User: The target is the BMC domain of PduT, a microcompartment shell protein from Citrobacter freundii: AIGILELTSIAKGMEAGDAMLKSANVNLLVSKTICPGKFLLMLGGDVGAVQQAIATGTSLAGDMLVDSLVLPNIHASVLPAIS

The starting antibody Fv is: VH: EVQLVQSGAEVKKPGSSVKVSCKASGYDYELEIIHWVRQAPGQGLEWIGEIFEFLGAINYNQKFKDRATLTVDKSTSTAYMELSSLRSEDTAVYYCARFPVNYSSSKQSGIWGQGTLVTVSS VL: DIQMTQSPSSVSASVGDRVTITCKASQGVQNFFAWYQQKPGKSPKLLIYAANNLQSGVPSRFSDSGSGTDFTLTISSLQPEDFATYFCQQYYSLPYTFGGGTKVEIK

Predicted structure:
């Protein structure tokens, strides 16, 4: 499974990323700026772990959340071939 | 509001190919996943495949793997589905769609194109 | 492949009736599950996603219960515009699959 979180704050994004890694057994796959003032986080792991991590990150993002999503059918192994 | 606008109806001969377009109005969202589904007359819905341009991921229903090709032209916000070696049983309405995703608050998911009737006859 | 089995295949009902439609998945899909309404000549319309979340603009008479493998769509008081075919969908595992549909007809 893959979880994606997009925020309007780099600092909040880094805080959310740290909290998500501490809250669930997930791997951070992507952590980067994607346009002025926006930040993208992407996590991989089992569906339950990714869901828990995204719930944590969404809560921390608050008003700075652009969007989040969980894709249960995509494995983290896809990303090394794509990035 | 985002809309998916598909190309018009087509009549094709057996053995030929069809390419259906699906243009997204509004804006280019990085995390957009476009799905293709067909519905034969009087029948249910059958998933053909998906394309997630951001990840470069394309997944096909095994039934269509050898005949279907999904592409996206990001410059025009247009997705394409090409189906080759057409047979009469390929006569159906073909839809592009954005399926729901969990944890998204976006009103841009769950949106379907108007459908494209493809009729295969000799 | 996860098979989605809907029942009944059709329902004959009157305006004001309570209608229930069931969908069973052959494997667990958690809450990666949706209900659609389709009228003749139209594309499917999303009603419910994530098992129990009502899509914006959909009337509150539509509801879902269940998770995992057993899901139920309820229309609490059928309206004239609700006569249509209803499909369930799983988006948990590839290939994505739909139920065979339930046609709700006027009695």
């Amino acid at each position: 499974a893959i979880g994606i979180l997009e925020l309007t704050s780099i600092a909040k994004g880094m805080e959310a990323g740290d909290a998500m890694l501490k809250s669930a057994n997930v791997n951070l796959l992507v952590s980067k700026t994607i346009c002025p003032g926006k930040f993208l986080l992407m996590l991989g792991g089992d569906v339950g772990a990714v869901q828990q991590a995204i719930a944590t990150g969404t809560s921390l993002a608050g008003d700075m959340l652009v969007d989040s999503l969980v894709l249960p059918n995509i494995h983290a192994s896809v990303l090394p071939a794509i990035s | 509001e985002v809309q998916l606008v598909q190309s018009g109806a087509e009549v094709k001969k057996p053995g030929s190919s069809v390419k259906v377009s699906c243009k997204a109005s509004g804006y280019d969202y990085e995390l957009e996943i476009i799905h293709w589904v067909r519905q034969a007359p009087g029948q249910g819905l059958e998933w053909i495949g998906e394309i997630f341009e951001f990840l470069g991921a394309i997944n096909y229903n095994q039934k269509f793997k050898d005949r279907a090709t999904l592409t996206v032209d990001k410059s025009t916000s247009t997705a394409y589905m090409e189906l080759s070696s057409l047979r009469s049983e390929d006569t159906a309405v073909y839809y592009c769609a954005r399926f729901p995703v969990n944890y998204s608050s976006s009103k841009q998911s769950g949106i379907w194109g108007q459908g494209t009737l493809v009729t295969v006859s000799s | 492949d996860i098979q989605m089995t809907q029942s009944p295949s059709s329902v004959s009902a009157s305006v004001g009736d309570r209608v229930t439609i069931t969908c069973k998945a052959s494997q667990g899909v958690q809450n990666f599950f949706a209900w659609y309404q389709q009228k003749p000549g139209k594309s499917p319309k999303l009603l419910i996603y994530a098992a129990n979340n009502l899509q914006s603009g959909v009337p509150s008479r539509f509801s879902d219960s269940g998770s995992g493998t057993d899901f139920t769509l309820t229309i609490s008081s059928l309206q004239p515009e609700d006569f249509a075919t209803y499909f369930c969908q799983q988006y948990y595992s590839l290939p994505y699959t739909f139920g065979g549909g339930t046609k709700v007809e006027i009695k």

Where do they meet?

Model: All structures and outcomes here are computed, not measured. HC and LC mark the antibody's heavy and light chains, each numbered sequentially; unmarked residues are the target's.

The site centers on the strand from Val66 to Leu71, whose backbone pairs with the third HC loop. The second HC loop covers hydrophobic Ile4, Leu40 and Met42. The LC meets Pro72, Asn73 and a helix bearing Val47 and Gln51. Each candidate is compared with the parent, the best design so far.

User: What does LC phenylalanine 32 to valine do?

Model: It is predicted to destabilize the complex severely. LC Phe32 rests against Val47, Gln51, Val70 and Pro72, bridging helix and strand. Valine is probably too short for that, though it yields no reliable pose to inspect.

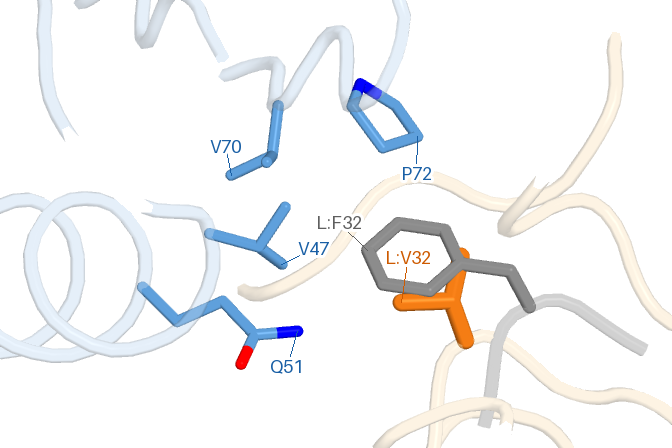
LC phenylalanine 32 (gray) to valine (orange), with target Val47, Gln51, Val70 and Pro72 in blue. Throughout, dashed lines are the polar contacts of just the one model drawn; the text follows the consensus of the predictions, so the two can differ.

User: And HC asparagine 102 to leucine with HC tyrosine 103 to arginine?

Model: The pair is predicted to destabilize the complex. Arginine forms a salt bridge with Asp67, but tyrosine's packing on Gln51, Ile54 and Val70 disappears, as does the backbone hydrogen bond from HC Asn102 to Val70. Either mutation could be responsible.

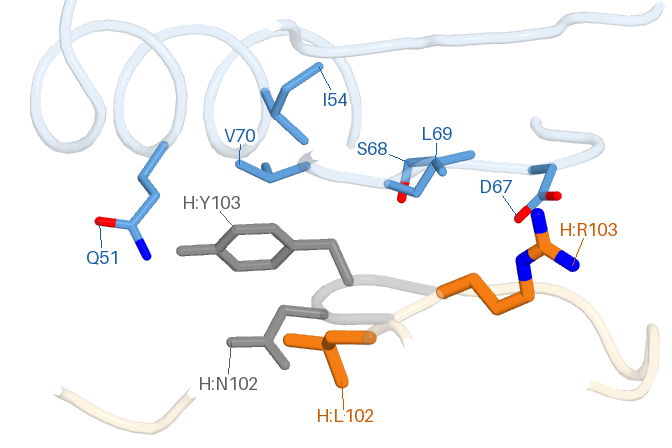
HC asparagine 102 to leucine and tyrosine 103 to arginine, near Gln51, Asp67 and Val70.

User: HC asparagine 102 to tryptophan?

Model: This too is predicted to destabilize the complex. Tryptophan lies against Gln51 and Val70 without the backbone bond, and HC Tyr103 loses its packing on Gln51, suggesting crowding.

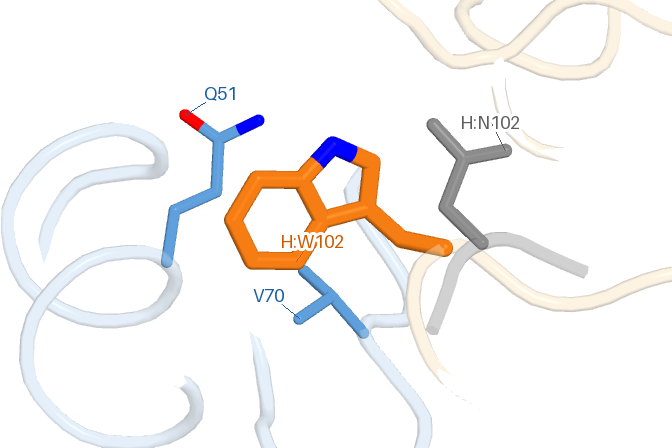
HC asparagine 102 to tryptophan, beside Gln51 and Val70.

User: What about HC tyrosine 103 to serine?

Model: Predicted stability is about unchanged, so the parent stays. Serine gives up the helix contacts but hydrogen-bonds to both the side chain and backbone of Ser68, which may compensate.

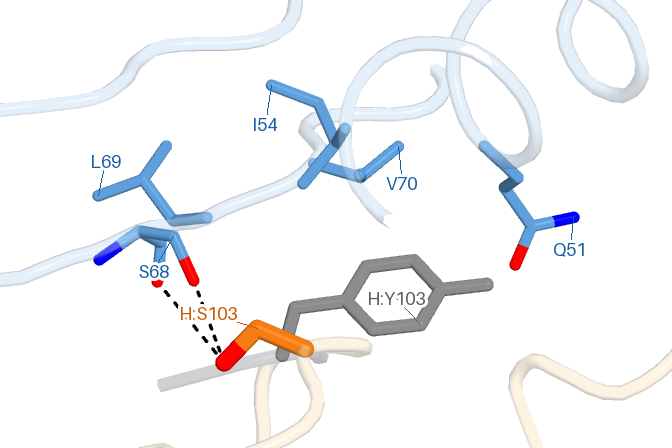
HC tyrosine 103 to serine, with Gln51, Ile54 and Ser68.

User: HC valine 101 to tyrosine?

Model: It is predicted to stabilize the complex, and this candidate becomes the parent. Valine touches Leu69, whereas tyrosine reaches Leu71, and neighboring HC Asn102 gains a hydrogen bond to Gln51. The larger ring plausibly covers the hydrophobic strand better.

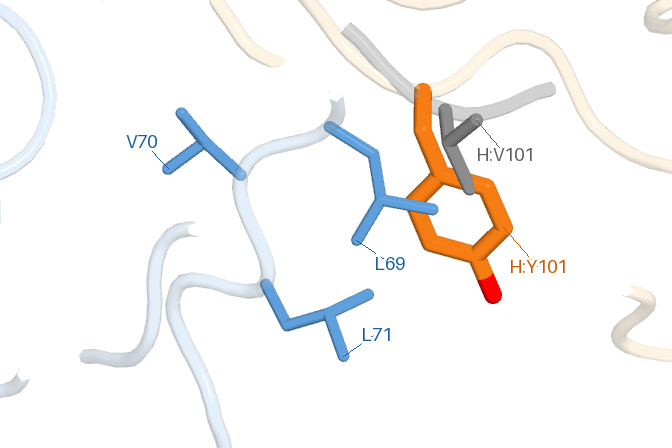
HC valine 101 to tyrosine, along Leu69, Val70 and Leu71.

User: And HC tyrosine 101 to phenylalanine?

Model: The complex is predicted to be about as stable, so tyrosine stays. Phenylalanine keeps the Leu71 contact and adds Pro72, suggesting the hydroxyl is dispensable.

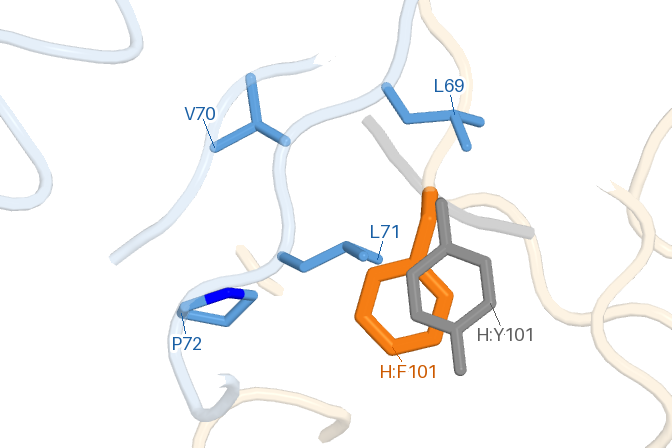
HC tyrosine 101 to phenylalanine, with Val70, Leu71 and Pro72.

User: How does HC serine 104 to arginine fare?

Model: It is predicted to be neutral and is not kept. The backbone bond to Ser68 persists and arginine adds a salt bridge with Asp67, but HC Asn102 and HC Ser105 lose hydrogen bonds, perhaps canceling the gain.

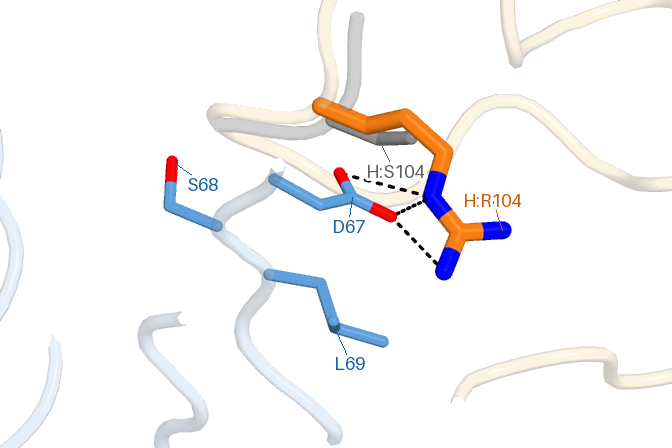
HC serine 104 to arginine, beside Asp67, Ser68 and Leu69.

User: HC tyrosine 103 to glycine with LC serine 93 to asparagine?

Model: Together they leave predicted stability about level, and the parent stands. Glycine loses the ring's helix packing, while LC Asn93 only grazes Asn73. HC Ser104 picks up a helix contact at Thr58.

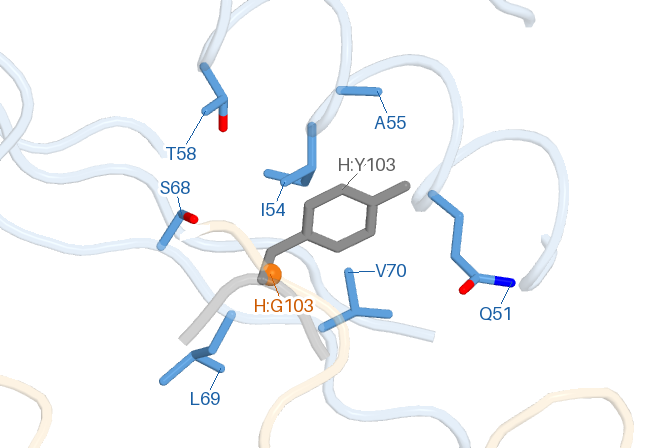
HC tyrosine 103 to glycine, with Gln51, Ile54, Thr58 and Ser68.

User: And HC tyrosine 103 to glycine alone?

Model: Alone, it is predicted to destabilize the complex. Packing on Gln51, Ile54, Ala55 and Val70 vanishes, and glycine lacks the hydroxyl that may have helped serine. LC Asn93 apparently offsets this loss in the previous candidate, though its faint contact does not explain how.

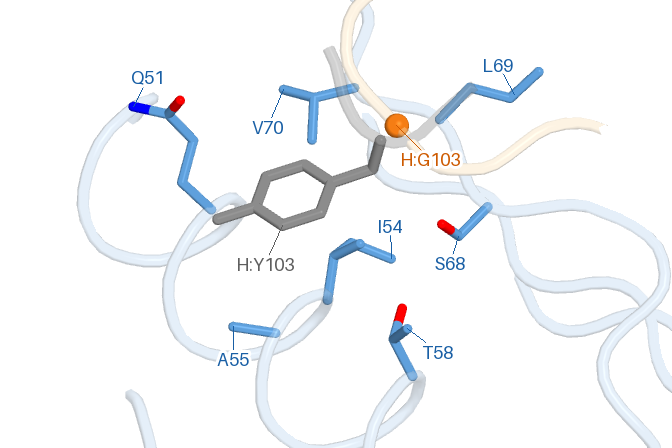
HC tyrosine 103 to glycine, with Gln51, Ile54, Ala55 and Val70.

User: LC phenylalanine 32 to histidine?

Model: The mutation is predicted to destabilize the complex greatly, and no dependable pose emerges. A smaller, more polar ring presumably suits Val47, Val70 and Pro72 poorly.

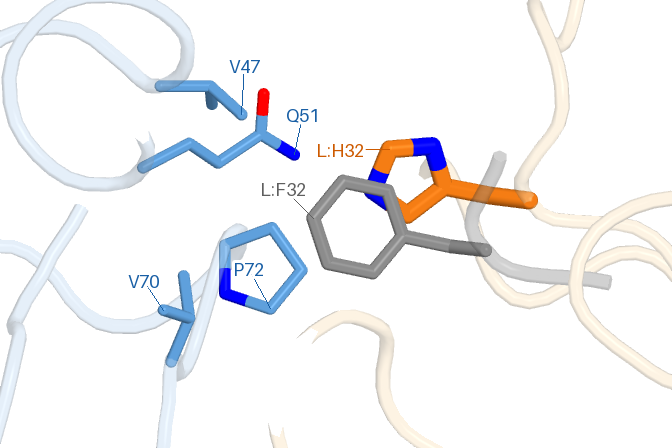
LC phenylalanine 32 to histidine, with Val47, Gln51, Val70 and Pro72.

User: What about HC aspartate 28 to threonine with HC alanine 57 to leucine?

Model: This candidate is predicted to stabilize the complex, and both mutations carry forward. Leucine reaches Ile74, where alanine makes no lasting contact; neither residue at HC position 28 engages the target steadily. Added hydrophobic packing is a plausible cause, but neither mutation is tested alone.

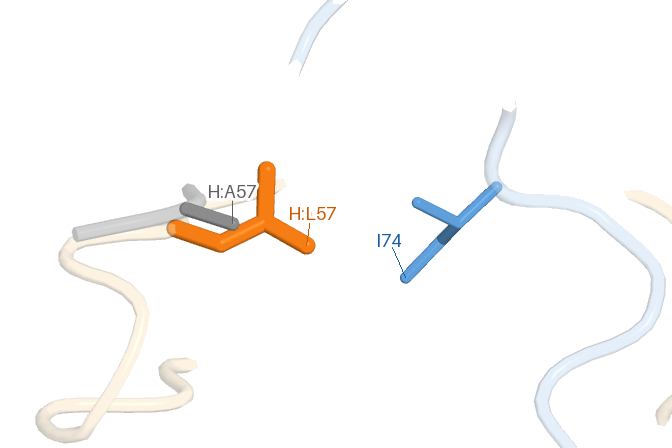
HC alanine 57 to leucine, beside Ile74.

User: HC tyrosine 103 to glutamate with LC serine 93 to glutamine?

Model: These are predicted to destabilize the complex. Glutamate holds none of tyrosine's contacts, and glutamine, like serine, merely brushes Asn73. A charge probably suits the Ile54 and Val70 surface poorly, though the two effects cannot be separated.

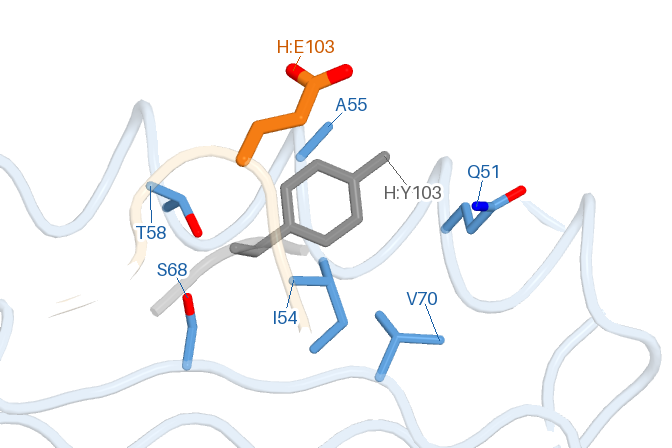
HC tyrosine 103 to glutamate, with Gln51, Ile54, Ala55 and Val70.

User: LC phenylalanine 32 to asparagine?

Model: It is predicted to destabilize the complex sharply. The small polar residue loses phenylalanine's contacts and the antibody shifts, separating HC Leu31 from Leu69 and HC Ile33 from Leu71. The ring seems to anchor the whole pose.

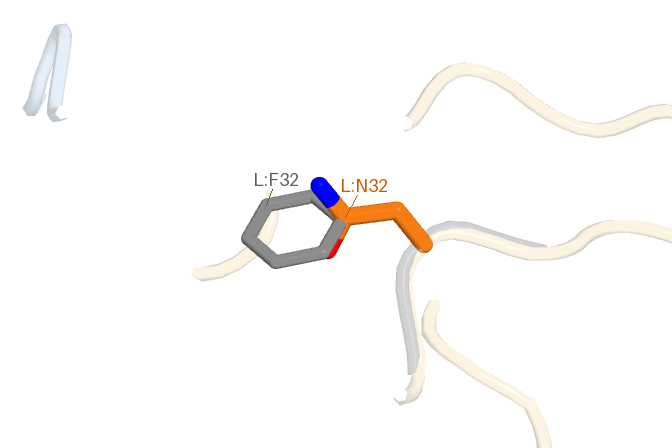
LC phenylalanine 32 to asparagine, with the old binder laid onto the new pose.

User: And HC tyrosine 29 to glycine?

Model: This mutation is predicted to stabilize the complex and joins the parent. Tyrosine leans on Val66, which glycine only skims, but HC Tyr27 now hydrogen-bonds to Asp67, and the HC Thr28 backbone to Lys38. Less bulk and more flexibility may let this first HC loop settle closer.

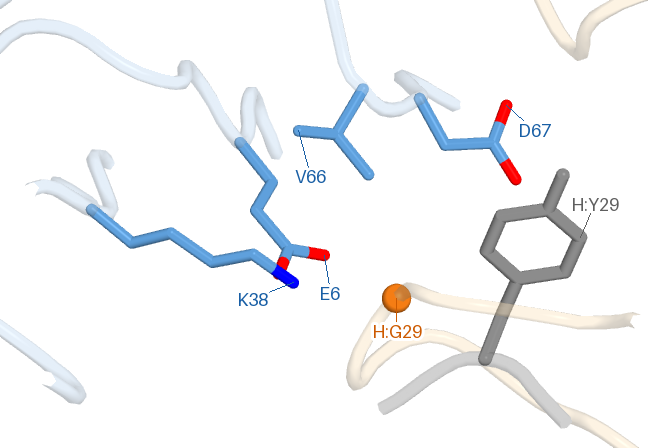
HC tyrosine 29 to glycine, near Glu6, Lys38, Val66 and Asp67.

User: HC glutamate 30 to threonine with HC tyrosine 101 to glutamine?

Model: Little change in stability is predicted, and neither is kept. Threonine replaces a like-charge pairing with Glu6 by a hydrogen bond, while glutamine touches Leu69 instead of Leu71 and the third HC loop loses backbone bonds. A gain may be masking a loss.

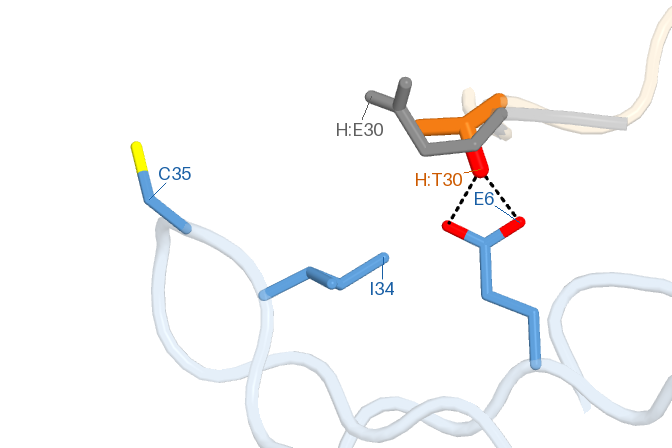
HC glutamate 30 to threonine, with Glu6, Ile34 and Cys35.

User: HC asparagine 102 to leucine with LC glutamine 30 to leucine?

Model: The combination is predicted to destabilize the complex. LC Leu30 firms up a marginal contact with Val47, but HC Leu102 loses asparagine's hydrogen bonds to Gln51 and Val70, and HC Tyr103 stops packing on both. Those losses probably dominate.

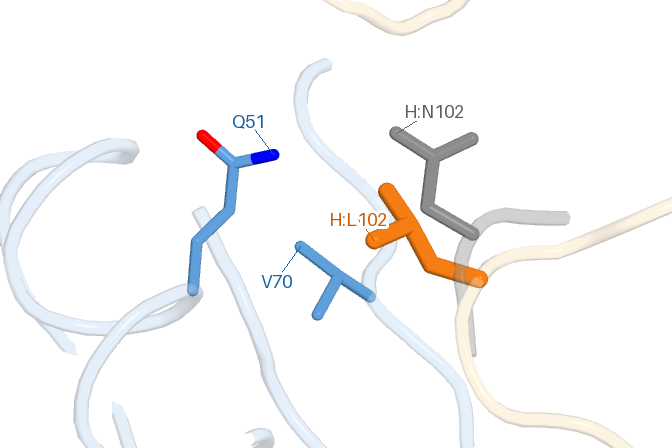
HC asparagine 102 to leucine, beside Gln51 and Val70.

User: What does LC serine 93 to arginine do?

Model: Predicted stability barely moves, so serine stays. Where serine hardly reaches the target, arginine hydrogen-bonds to the Pro72 backbone. However, LC Leu94 and LC Tyr96 lose packing on Asn73, an apparently even trade.

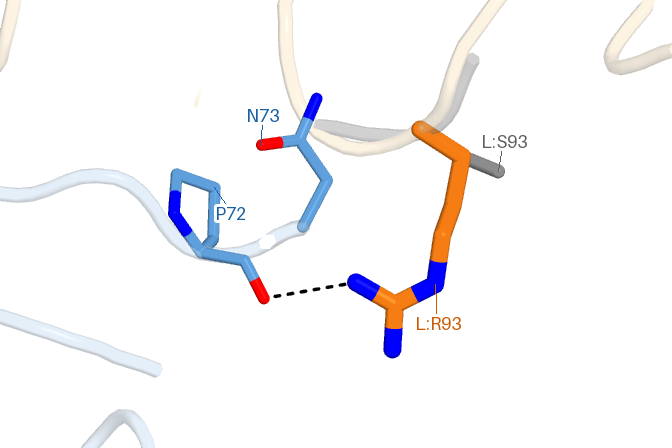
LC serine 93 to arginine, near Pro72 and Asn73.

User: HC tyrosine 101 to valine with HC asparagine 102 to phenylalanine?

Model: They are predicted to destabilize the complex, leaving the parent in place. Valine trades Leu71 for Leu69, and phenylalanine replaces hydrogen bonds to Gln51 and Val70 with packing. The earlier single mutations suggest both contribute.

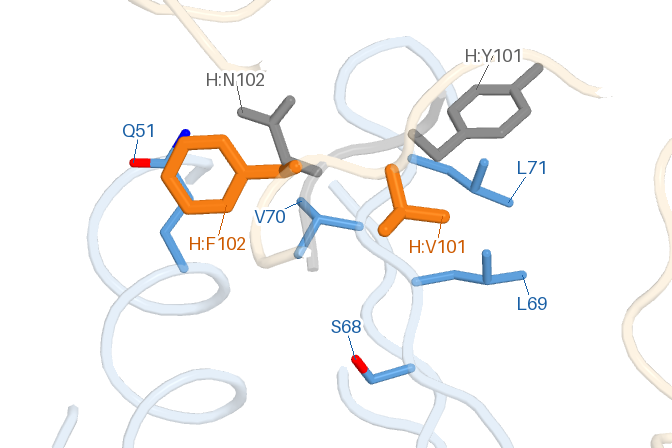
HC tyrosine 101 to valine and asparagine 102 to phenylalanine, with Gln51, Leu69, Val70 and Leu71.

User: Which candidate ranks highest overall?

Model: The one carrying HC Thr28, Gly29, Leu57 and Tyr101, predicted to form a far more stable complex than the starting antibody: VH: EVQLVQSGAEVKKPGSSVKVSCKASGYTGELEIIHWVRQAPGQGLEWIGEIFEFLGLINYNQKFKDRATLTVDKSTSTAYMELSSLRSEDTAVYYCARFPYNYSSSKQSGIWGQGTLVTVSS VL: DIQMTQSPSSVSASVGDRVTITCKASQGVQNFFAWYQQKPGKSPKLLIYAANNLQSGVPSRFSDSGSGTDFTLTISSLQPEDFATYFCQQYYSLPYTFGGGTKVEIK

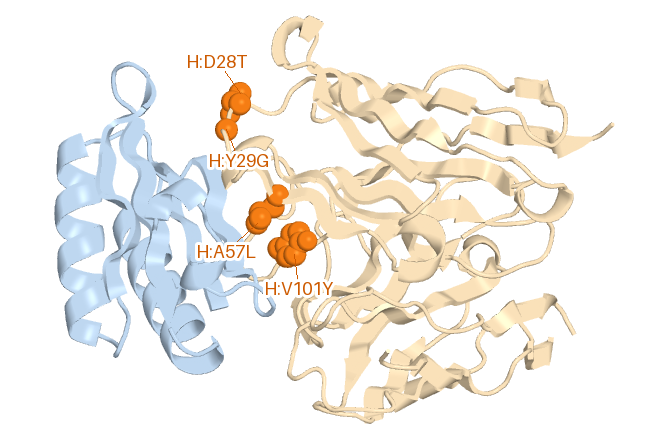
The whole final complex, target pale blue and antibody pale orange, with side chains that differ from the start as orange spheres.

User: What does this target want from a binder?

Model: The predictions favor hydrophobic cover around a backbone-paired strand. The clearest preference is phenylalanine at LC 32, spanning Val47, Val70 and Pro72. An aromatic ring at HC 101 suits Leu71, while HC Phe52, Phe54, Leu55 and Leu57 cover the adjoining hydrophobic surface.

They also favor compact, polar asparagine at HC 102 near Gln51, and at HC 103 either tyrosine against the helix or serine bonding to Ser68. Glycine at HC 29 appears to help its neighbors reach Lys38 and Asp67.

They disfavor smaller or polar residues at LC 32, bulky hydrophobic ones at HC 102 and, judging only from paired mutations, charges at HC 103. An added salt bridge or hydrogen bond may bring no predicted gain when neighboring contacts are lost in exchange.